# Refining a minibinder against a Phenylobacterium CcdB family protein

The starting design was a 77-residue, three-helix minibinder set against a CcdB family protein from Phenylobacterium. All structures and outcomes here were computed by structure prediction rather than measured.

Target sequence: MRQFDVLQNPNSATRQYSPFVVVLQSHHLDPLDTIFLAPLVIDAQRQMSSLDISIEFEGRHLVLAIAEAAGVPRQGLGRALGSVVEHEEEIRRAFDPLMTGF

Starting binder: MKSDKEIMKEIKELMEEVFEEFIANGGKTFDDFKKLMLEAVRKKFGLNLKNKKDRKRERKFYFLFLFFFINFLDEKA

In silico complex, binder last:
Amino acid sequence: MRQFDVLQNPNSATRQYSPFVVVLQSHHLDPLDTIFLAPLVIDAQRQMSSLDISIEFEGRHLVLAIAEAAGVPRQGLGRALGSVVEHEEEIRRAFDPLMTGF
Amino acid sequence: MKSDKEIMKEIKELMEEVFEEFIANGGKTFDDFKKLMLEAVRKKFGLNLKNKKDRKRERKFYFLFLFFFINFLDEKA
Repeated sequence: MRQFDVLQNPNSATRQYSPFVVVLQSHHLDPLDTIFLAPLVIDAQRQMSSLDISIEFEGRHLVLAIAEAAGVPRQGLGRALGSVVEHEEEIRRAFDPLMTGF
Repeated sequence: MKSDKEIMKEIKELMEEVFEEFIANGGKTFDDFKKLMLEAVRKKFGLNLKNKKDRKRERKFYFLFLFFFINFLDEKA
């Protein structure tokens, strides 16, 4: 499991609206029992907010909702289905407007 | 008056200290780490969450924490 891997959403109650999750956790957090993930949500009727990034995965138009990221137990996670590492710079740049006025 | 760069450096250093102590004390979950980090930020900057301005400021600190969490903890060789 690597940063920016795409997994099936382990929560069956939300999978209809968020078919996948993306690993945001670096290997430095390997001591934790949880993996820090952000949902890839279906674009329909979503109002875009801070740290939302448009992602195309498996021919689907999805939104990576970084602000909704959470820690999820490692045991419930499946295998990597792909990666969004090609969007790494876009993910990092999404923070740029927020890195001021502290 | 602290600049944005100074504040970003202080938050990064605080996160590193909080994480090291959290792991040393047997911490296991992101949610527990997040709780400790937000408590440390509130104390360091004197935030009162009954104040709307301070709630907005905490949210900005949380986004900075996410930035460091995703980007900076990955810088080790």

The binder's third helix supplied much of the interface. Its Phe63, Leu64, Leu66, Phe67, Phe69 and Ile70 covered a hydrophobic surface that included target Phe36, Phe95, Leu98 and Met99. Binder helices 1 and 3 surrounded the target's C-terminal Phe102, with Asp4, Arg57 and Lys60 hydrogen-bonding to that tail. Binder residues 28 to 30 ran alongside target Asp33 and Thr34, making backbone hydrogen bonds.

## Phe67 to Thr

Incorporating Phe67 to Thr was predicted to reduce affinity sharply. From helix 3, the ring had rested against target Phe95 and Met99, and without it the binder could not be placed reliably. Small, polar threonine probably could not fill that hydrophobic space. The starting design remained the incumbent, the best so far.

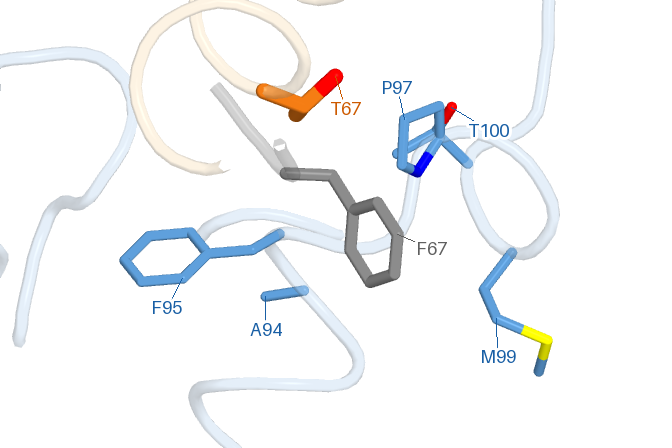
Binder Phe67 to Thr, with the old side chain gray, the new one orange, and target residues including Phe95 and Met99 blue. In every panel, a dashed line is a polar contact in that particular model; the description keeps to bonds found in a majority of the models.

## Asp4 to Lys, Phe33 to Gln and Phe63 to Tyr

With Asp4 to Lys, Phe33 to Gln and Phe63 to Tyr in place, the modelled binder fell far short of the incumbent. Asp4 had hydrogen-bonded to the target's tail, Phe63 had touched target Leu51, Ala67 and Leu98, and Phe33 in helix 2 had made no consistent contact. No dependable arrangement emerged, and no single replacement could be blamed.

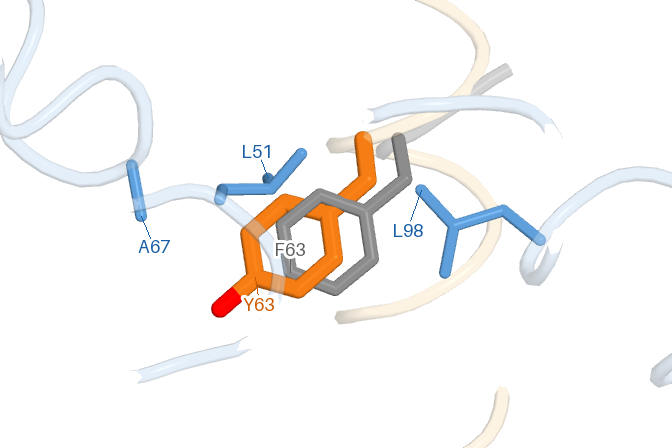
Binder Phe63 to Tyr beside target Leu51, Ala67 and Leu98.

## Lys60 to Leu

With Lys60 to Leu in place, predicted binding fell steeply. This helix 3 lysine had hydrogen-bonded to the backbone of target Thr100 and lain along target Gly101 and Phe102. The candidate's placement was uncertain, but a branched hydrocarbon may be a poor neighbor for the tail's polar backbone.

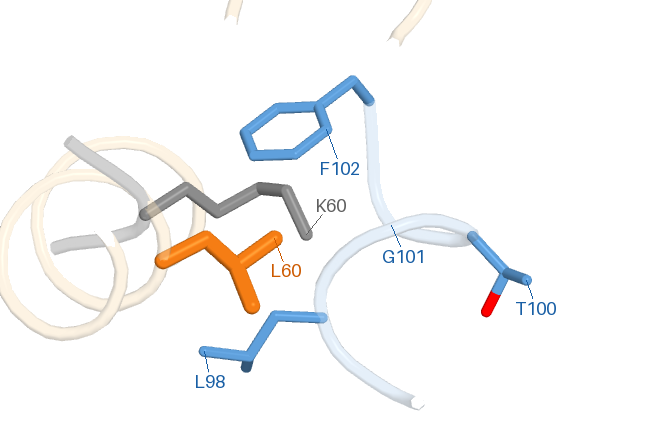
Binder Lys60 to Leu near target Thr100, Gly101 and Phe102.

## Asp4 to Lys, Met8 to Ala and Phe33 to Gln

Incorporating Asp4 to Lys, Met8 to Ala and Phe33 to Gln greatly reduced expected affinity. Met8, on helix 1, had leaned on target Met99 and Phe102, which alanine would struggle to reach. The charge reversal or the loss of Phe33 could equally have mattered, and there was no trustworthy complex to inspect.

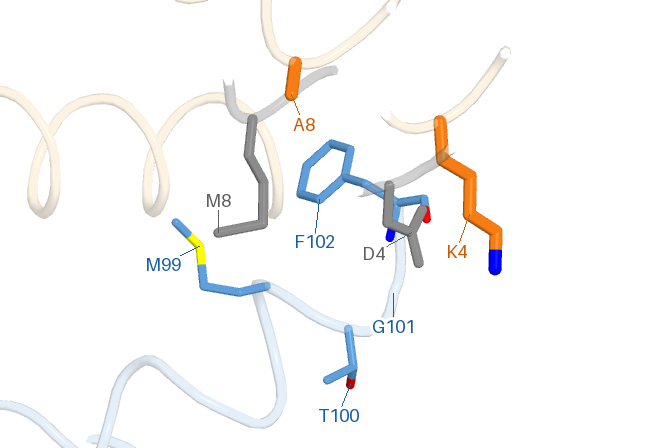
Binder Asp4 to Lys and Met8 to Ala beside target Met99 through Phe102.

## Phe69 to Leu

With Phe69 to Leu in place, the binder was predicted to outperform the incumbent. Leucine preserved this helix 3 position's contact with target Phe36, while binder Phe19 newly reached target His28. The smaller hydrophobic side chain may have let the binder settle more comfortably. This candidate became the incumbent.

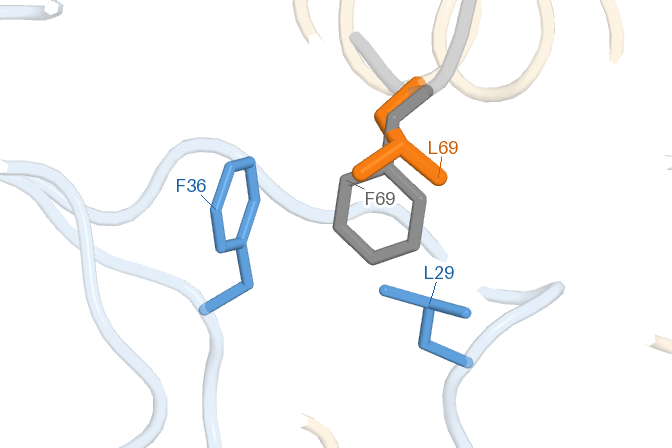
Binder Phe69 to Leu with target Leu29 and Phe36.

## Phe30 to Leu

With Phe30 to Leu in place, computed binding fell. At the start of helix 2, leucine retained the backbone hydrogen bond to target Thr34 and the contacts with target Phe36 and Gly71, and it also reached target Leu32. The contacts did not explain the decline, and the candidate was dropped.

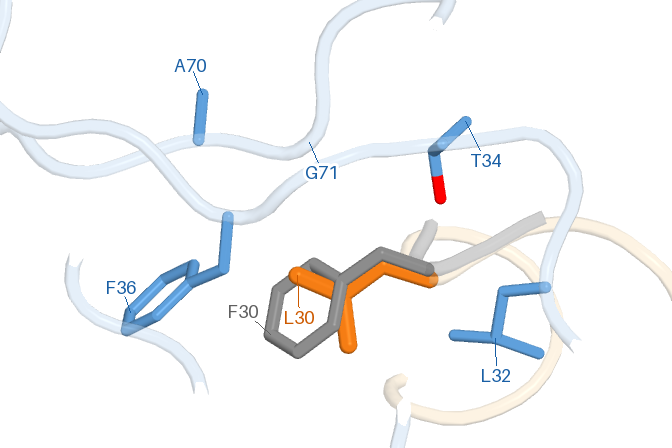
Binder Phe30 to Leu among target Leu32, Thr34, Phe36 and Gly71.

## Asp4 to Lys, Thr29 to Glu and Phe61 to Tyr

Incorporating Asp4 to Lys, Thr29 to Glu and Phe61 to Tyr lowered predicted affinity. Glu29 still touched target Thr34, and Tyr61 still touched target Phe102. Lys4 bonded to the backbone of target Thr100 but lacked aspartate's bonds to target Gly101 and Phe102. Binder Met8 and Arg57 also lost their hold on that terminal residue. A looser grip on the tail was a plausible cause, though no replacement was tested separately.

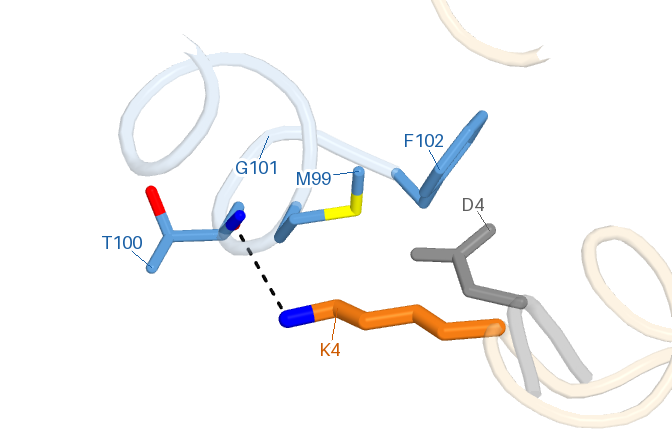
Binder Asp4 to Lys near target Thr100, Gly101 and Phe102.

## Phe30 to Leu, Phe33 to Gln and Leu64 to Ile

With Phe30 to Leu, Phe33 to Gln and Leu64 to Ile in place, the binder badly underperformed the incumbent in the prediction and had no convincing placement. Leu64 had nestled against target Met99 and Phe102, where isoleucine's earlier branch might fit poorly. The loss exceeded that from Leu30 alone, implicating one or both of its companions.

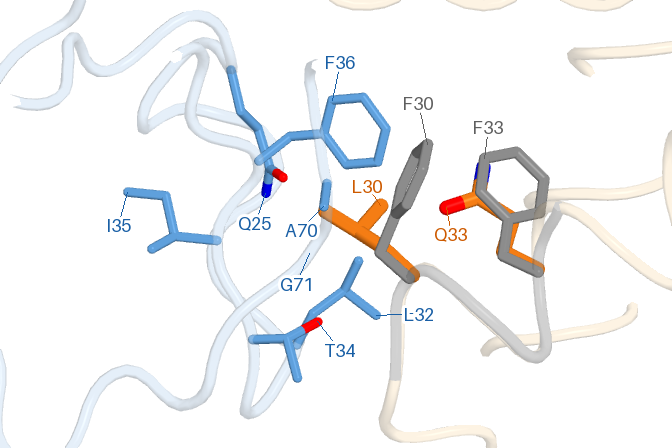
Binder Phe30 to Leu and Phe33 to Gln near target Leu32, Thr34 and Phe36.

## Phe63 to Tyr

With Phe63 to Tyr in place, modelled binding stayed about level. The ring still met target Leu51 and Leu98, although contact with target Ala67 lapsed. The site apparently tolerated a hydroxyl without rewarding it, and the incumbent stood.

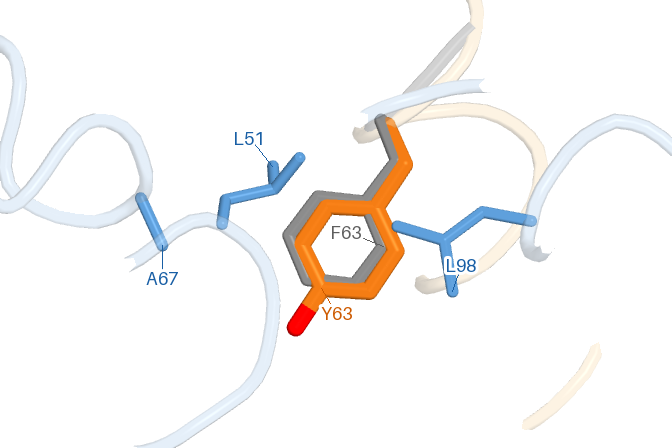
Binder Phe63 to Tyr with target Leu51, Ala67 and Leu98.

## Phe30 to Leu, Phe63 to Tyr and Leu64 to Ile

Incorporating Phe30 to Leu, Phe63 to Tyr and Leu64 to Ile was predicted to cut affinity severely. Ile64 kept leucine's partners, but position 30 lost its backbone bond to target Thr34, binder Lys28 parted from target Asp33, and binder Phe19 left target His28. Since the other replacements had been milder alone, suspicion fell on isoleucine, whose beta branching suits helices less well. A combined effect remained possible.

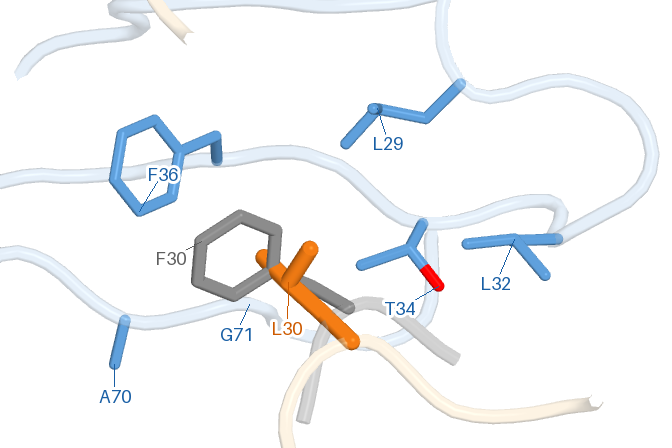
Binder Phe30 to Leu beside target Leu29, Thr34 and Phe36.

## Lys60 to Ser

With Lys60 to Ser in place, the modelled binder roughly matched the incumbent and was not adopted. Serine gave up the incumbent's hydrogen bonds to the backbone of target Leu98 and Thr100 but still touched target Phe102. Those bonds therefore looked dispensable, and leucine's earlier failure more likely reflected its shape or hydrophobicity.

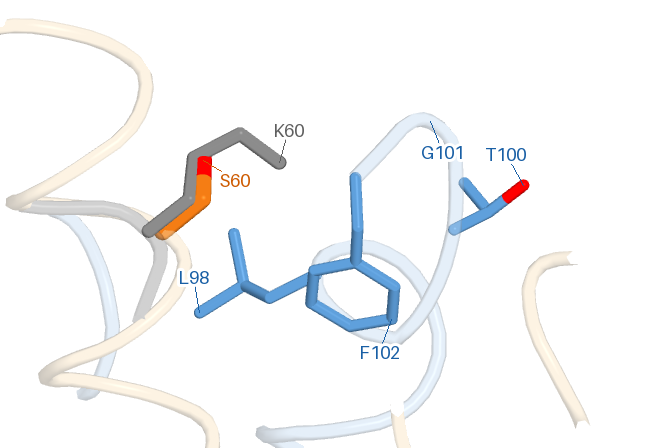
Binder Lys60 to Ser near target Leu98, Thr100 and Phe102.

## Phe30 to Thr

With Phe30 to Thr in place, predicted binding declined. Threonine added hydrogen bonds to target Gln25 and Thr34 and stayed against target Phe36. However, binder Phe19 lost target His28, and binder Phe67 lost target Met99. The new polar bonds apparently did not repay the lost packing.

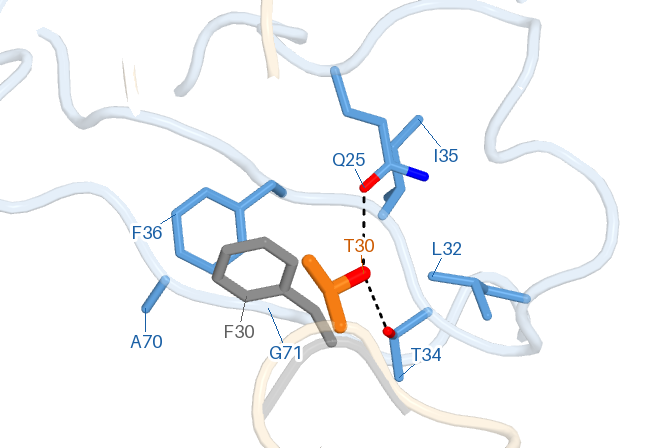
Binder Phe30 to Thr with target Gln25, Thr34 and Phe36.

## Met15 to His, Phe30 to Leu and Phe63 to Tyr

Incorporating Met15 to His, Phe30 to Leu and Phe63 to Tyr boosted predicted affinity. Met15 on helix 1 had lacked a regular partner, whereas histidine hydrogen-bonded to target His28. Binder Leu69 also gained a backbone bond with target Ser26. Leu30 and Tyr63 made the same contacts as when tried singly, and neither had helped then. His15 was thus the likeliest contributor, although it was never isolated. All three replacements were carried forward.

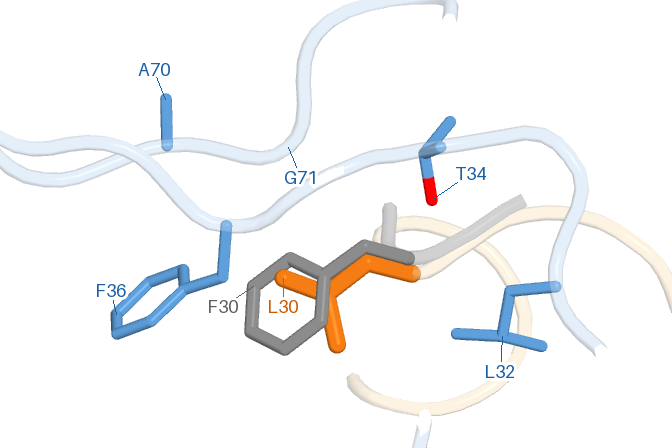
Binder Phe30 to Leu near target Leu32, Thr34, Phe36 and Gly71.

## Phe33 to Gln

With Phe33 to Gln in place, the binder was predicted to trail the incumbent by a wide margin. Phenylalanine had made no lasting target contact, and glutamine only grazed target Leu32. Yet binder His15 and Phe19 both lost target His28, while binder Asp74 gained a salt bridge to target Arg92 but approached the like-charged target Glu88. Phe33 probably supported the binder's own fold, which would also fit the failure of every earlier candidate containing Gln33.

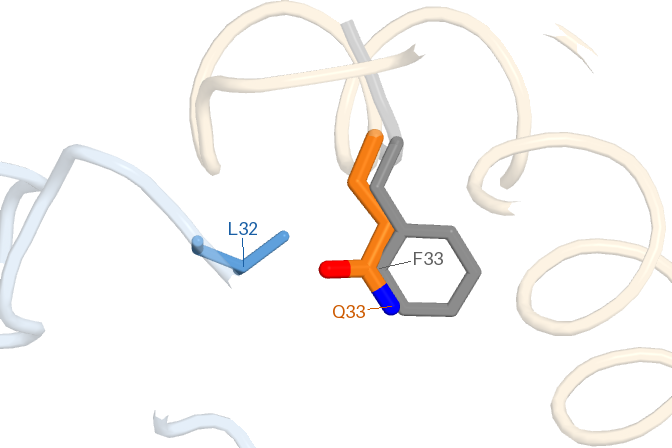
Binder Phe33 to Gln beside target Leu32.

## Leu66 to Ala

With Leu66 to Ala in place, computed binding weakened. Alanine still touched target Phe36 and Phe95 from helix 3, but binder His15 and Phe19 disengaged from target His28. Removing hydrophobic bulk may have shifted the binder, and new contacts from its Leu64 and Phe72 did not compensate.

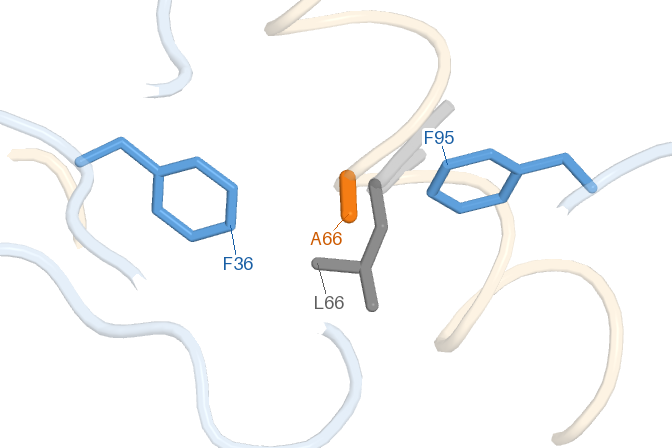
Binder Leu66 to Ala with target Phe36 and Phe95.

## Phe72 to Gly

Incorporating Phe72 to Gly raised expected affinity. In the loop after helix 3, the ring had lain against target His28, whereas glycine only brushed target Ser26 and His28. No new interaction explained the gain, though glycine may have relieved crowding or loop strain. The replacement was kept.

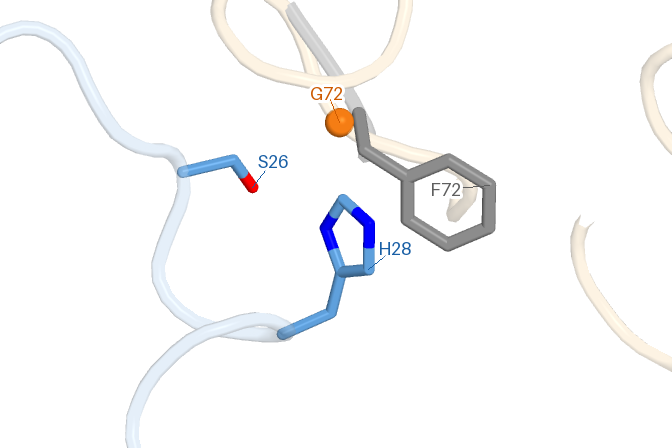
Binder Phe72 to Gly near target Ser26 and His28.

## The resulting design

The best design combined Met15 to His, Phe30 to Leu, Phe63 to Tyr, Phe69 to Leu and Phe72 to Gly. It was predicted to bind far better than the start, with a confidently modelled interface.

Final binder: MKSDKEIMKEIKELHEEVFEEFIANGGKTLDDFKKLMLEAVRKKFGLNLKNKKDRKRERKFYYLFLFFLINGLDEKA

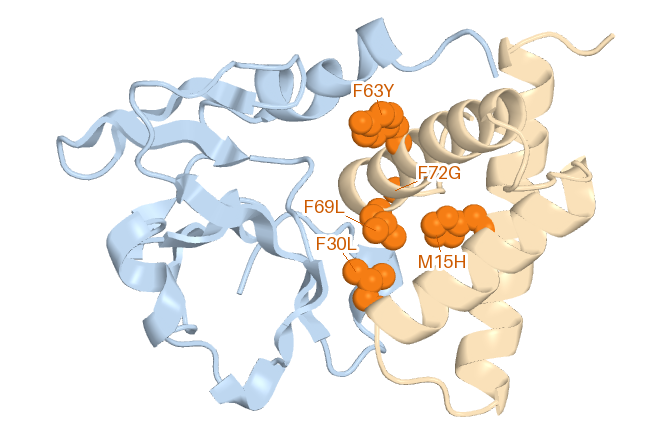
The whole final complex, with the target pale blue, the binder pale orange, and side chains that differ from the start as orange spheres.

## What this target wants from a binder

The predictions favored a hydrophobic helix across target Phe36, Phe95, Leu98 and Met99. On the binder, that meant a large ring at 67, leucine at 66 and 69, probably leucine at 64, and either phenylalanine or tyrosine at 63. Around the target's tail, they favored retaining binder Asp4 and Met8, though these were changed only in combinations, and they accepted lysine or serine at 60.

Near target Asp33 and Thr34, the better models kept their backbone hydrogen bonds and a hydrophobic residue at binder position 30, where phenylalanine beat leucine and threonine in single replacements. Around target His28, they favored glycine at binder position 72, packing from Phe19, and probably a hydrogen-bonding histidine at 15.

The predictions argued against small side chains at binder positions 66 and 67, leucine at 60, and glutamine in place of Phe33, a residue that mattered even without a steady contact on the target.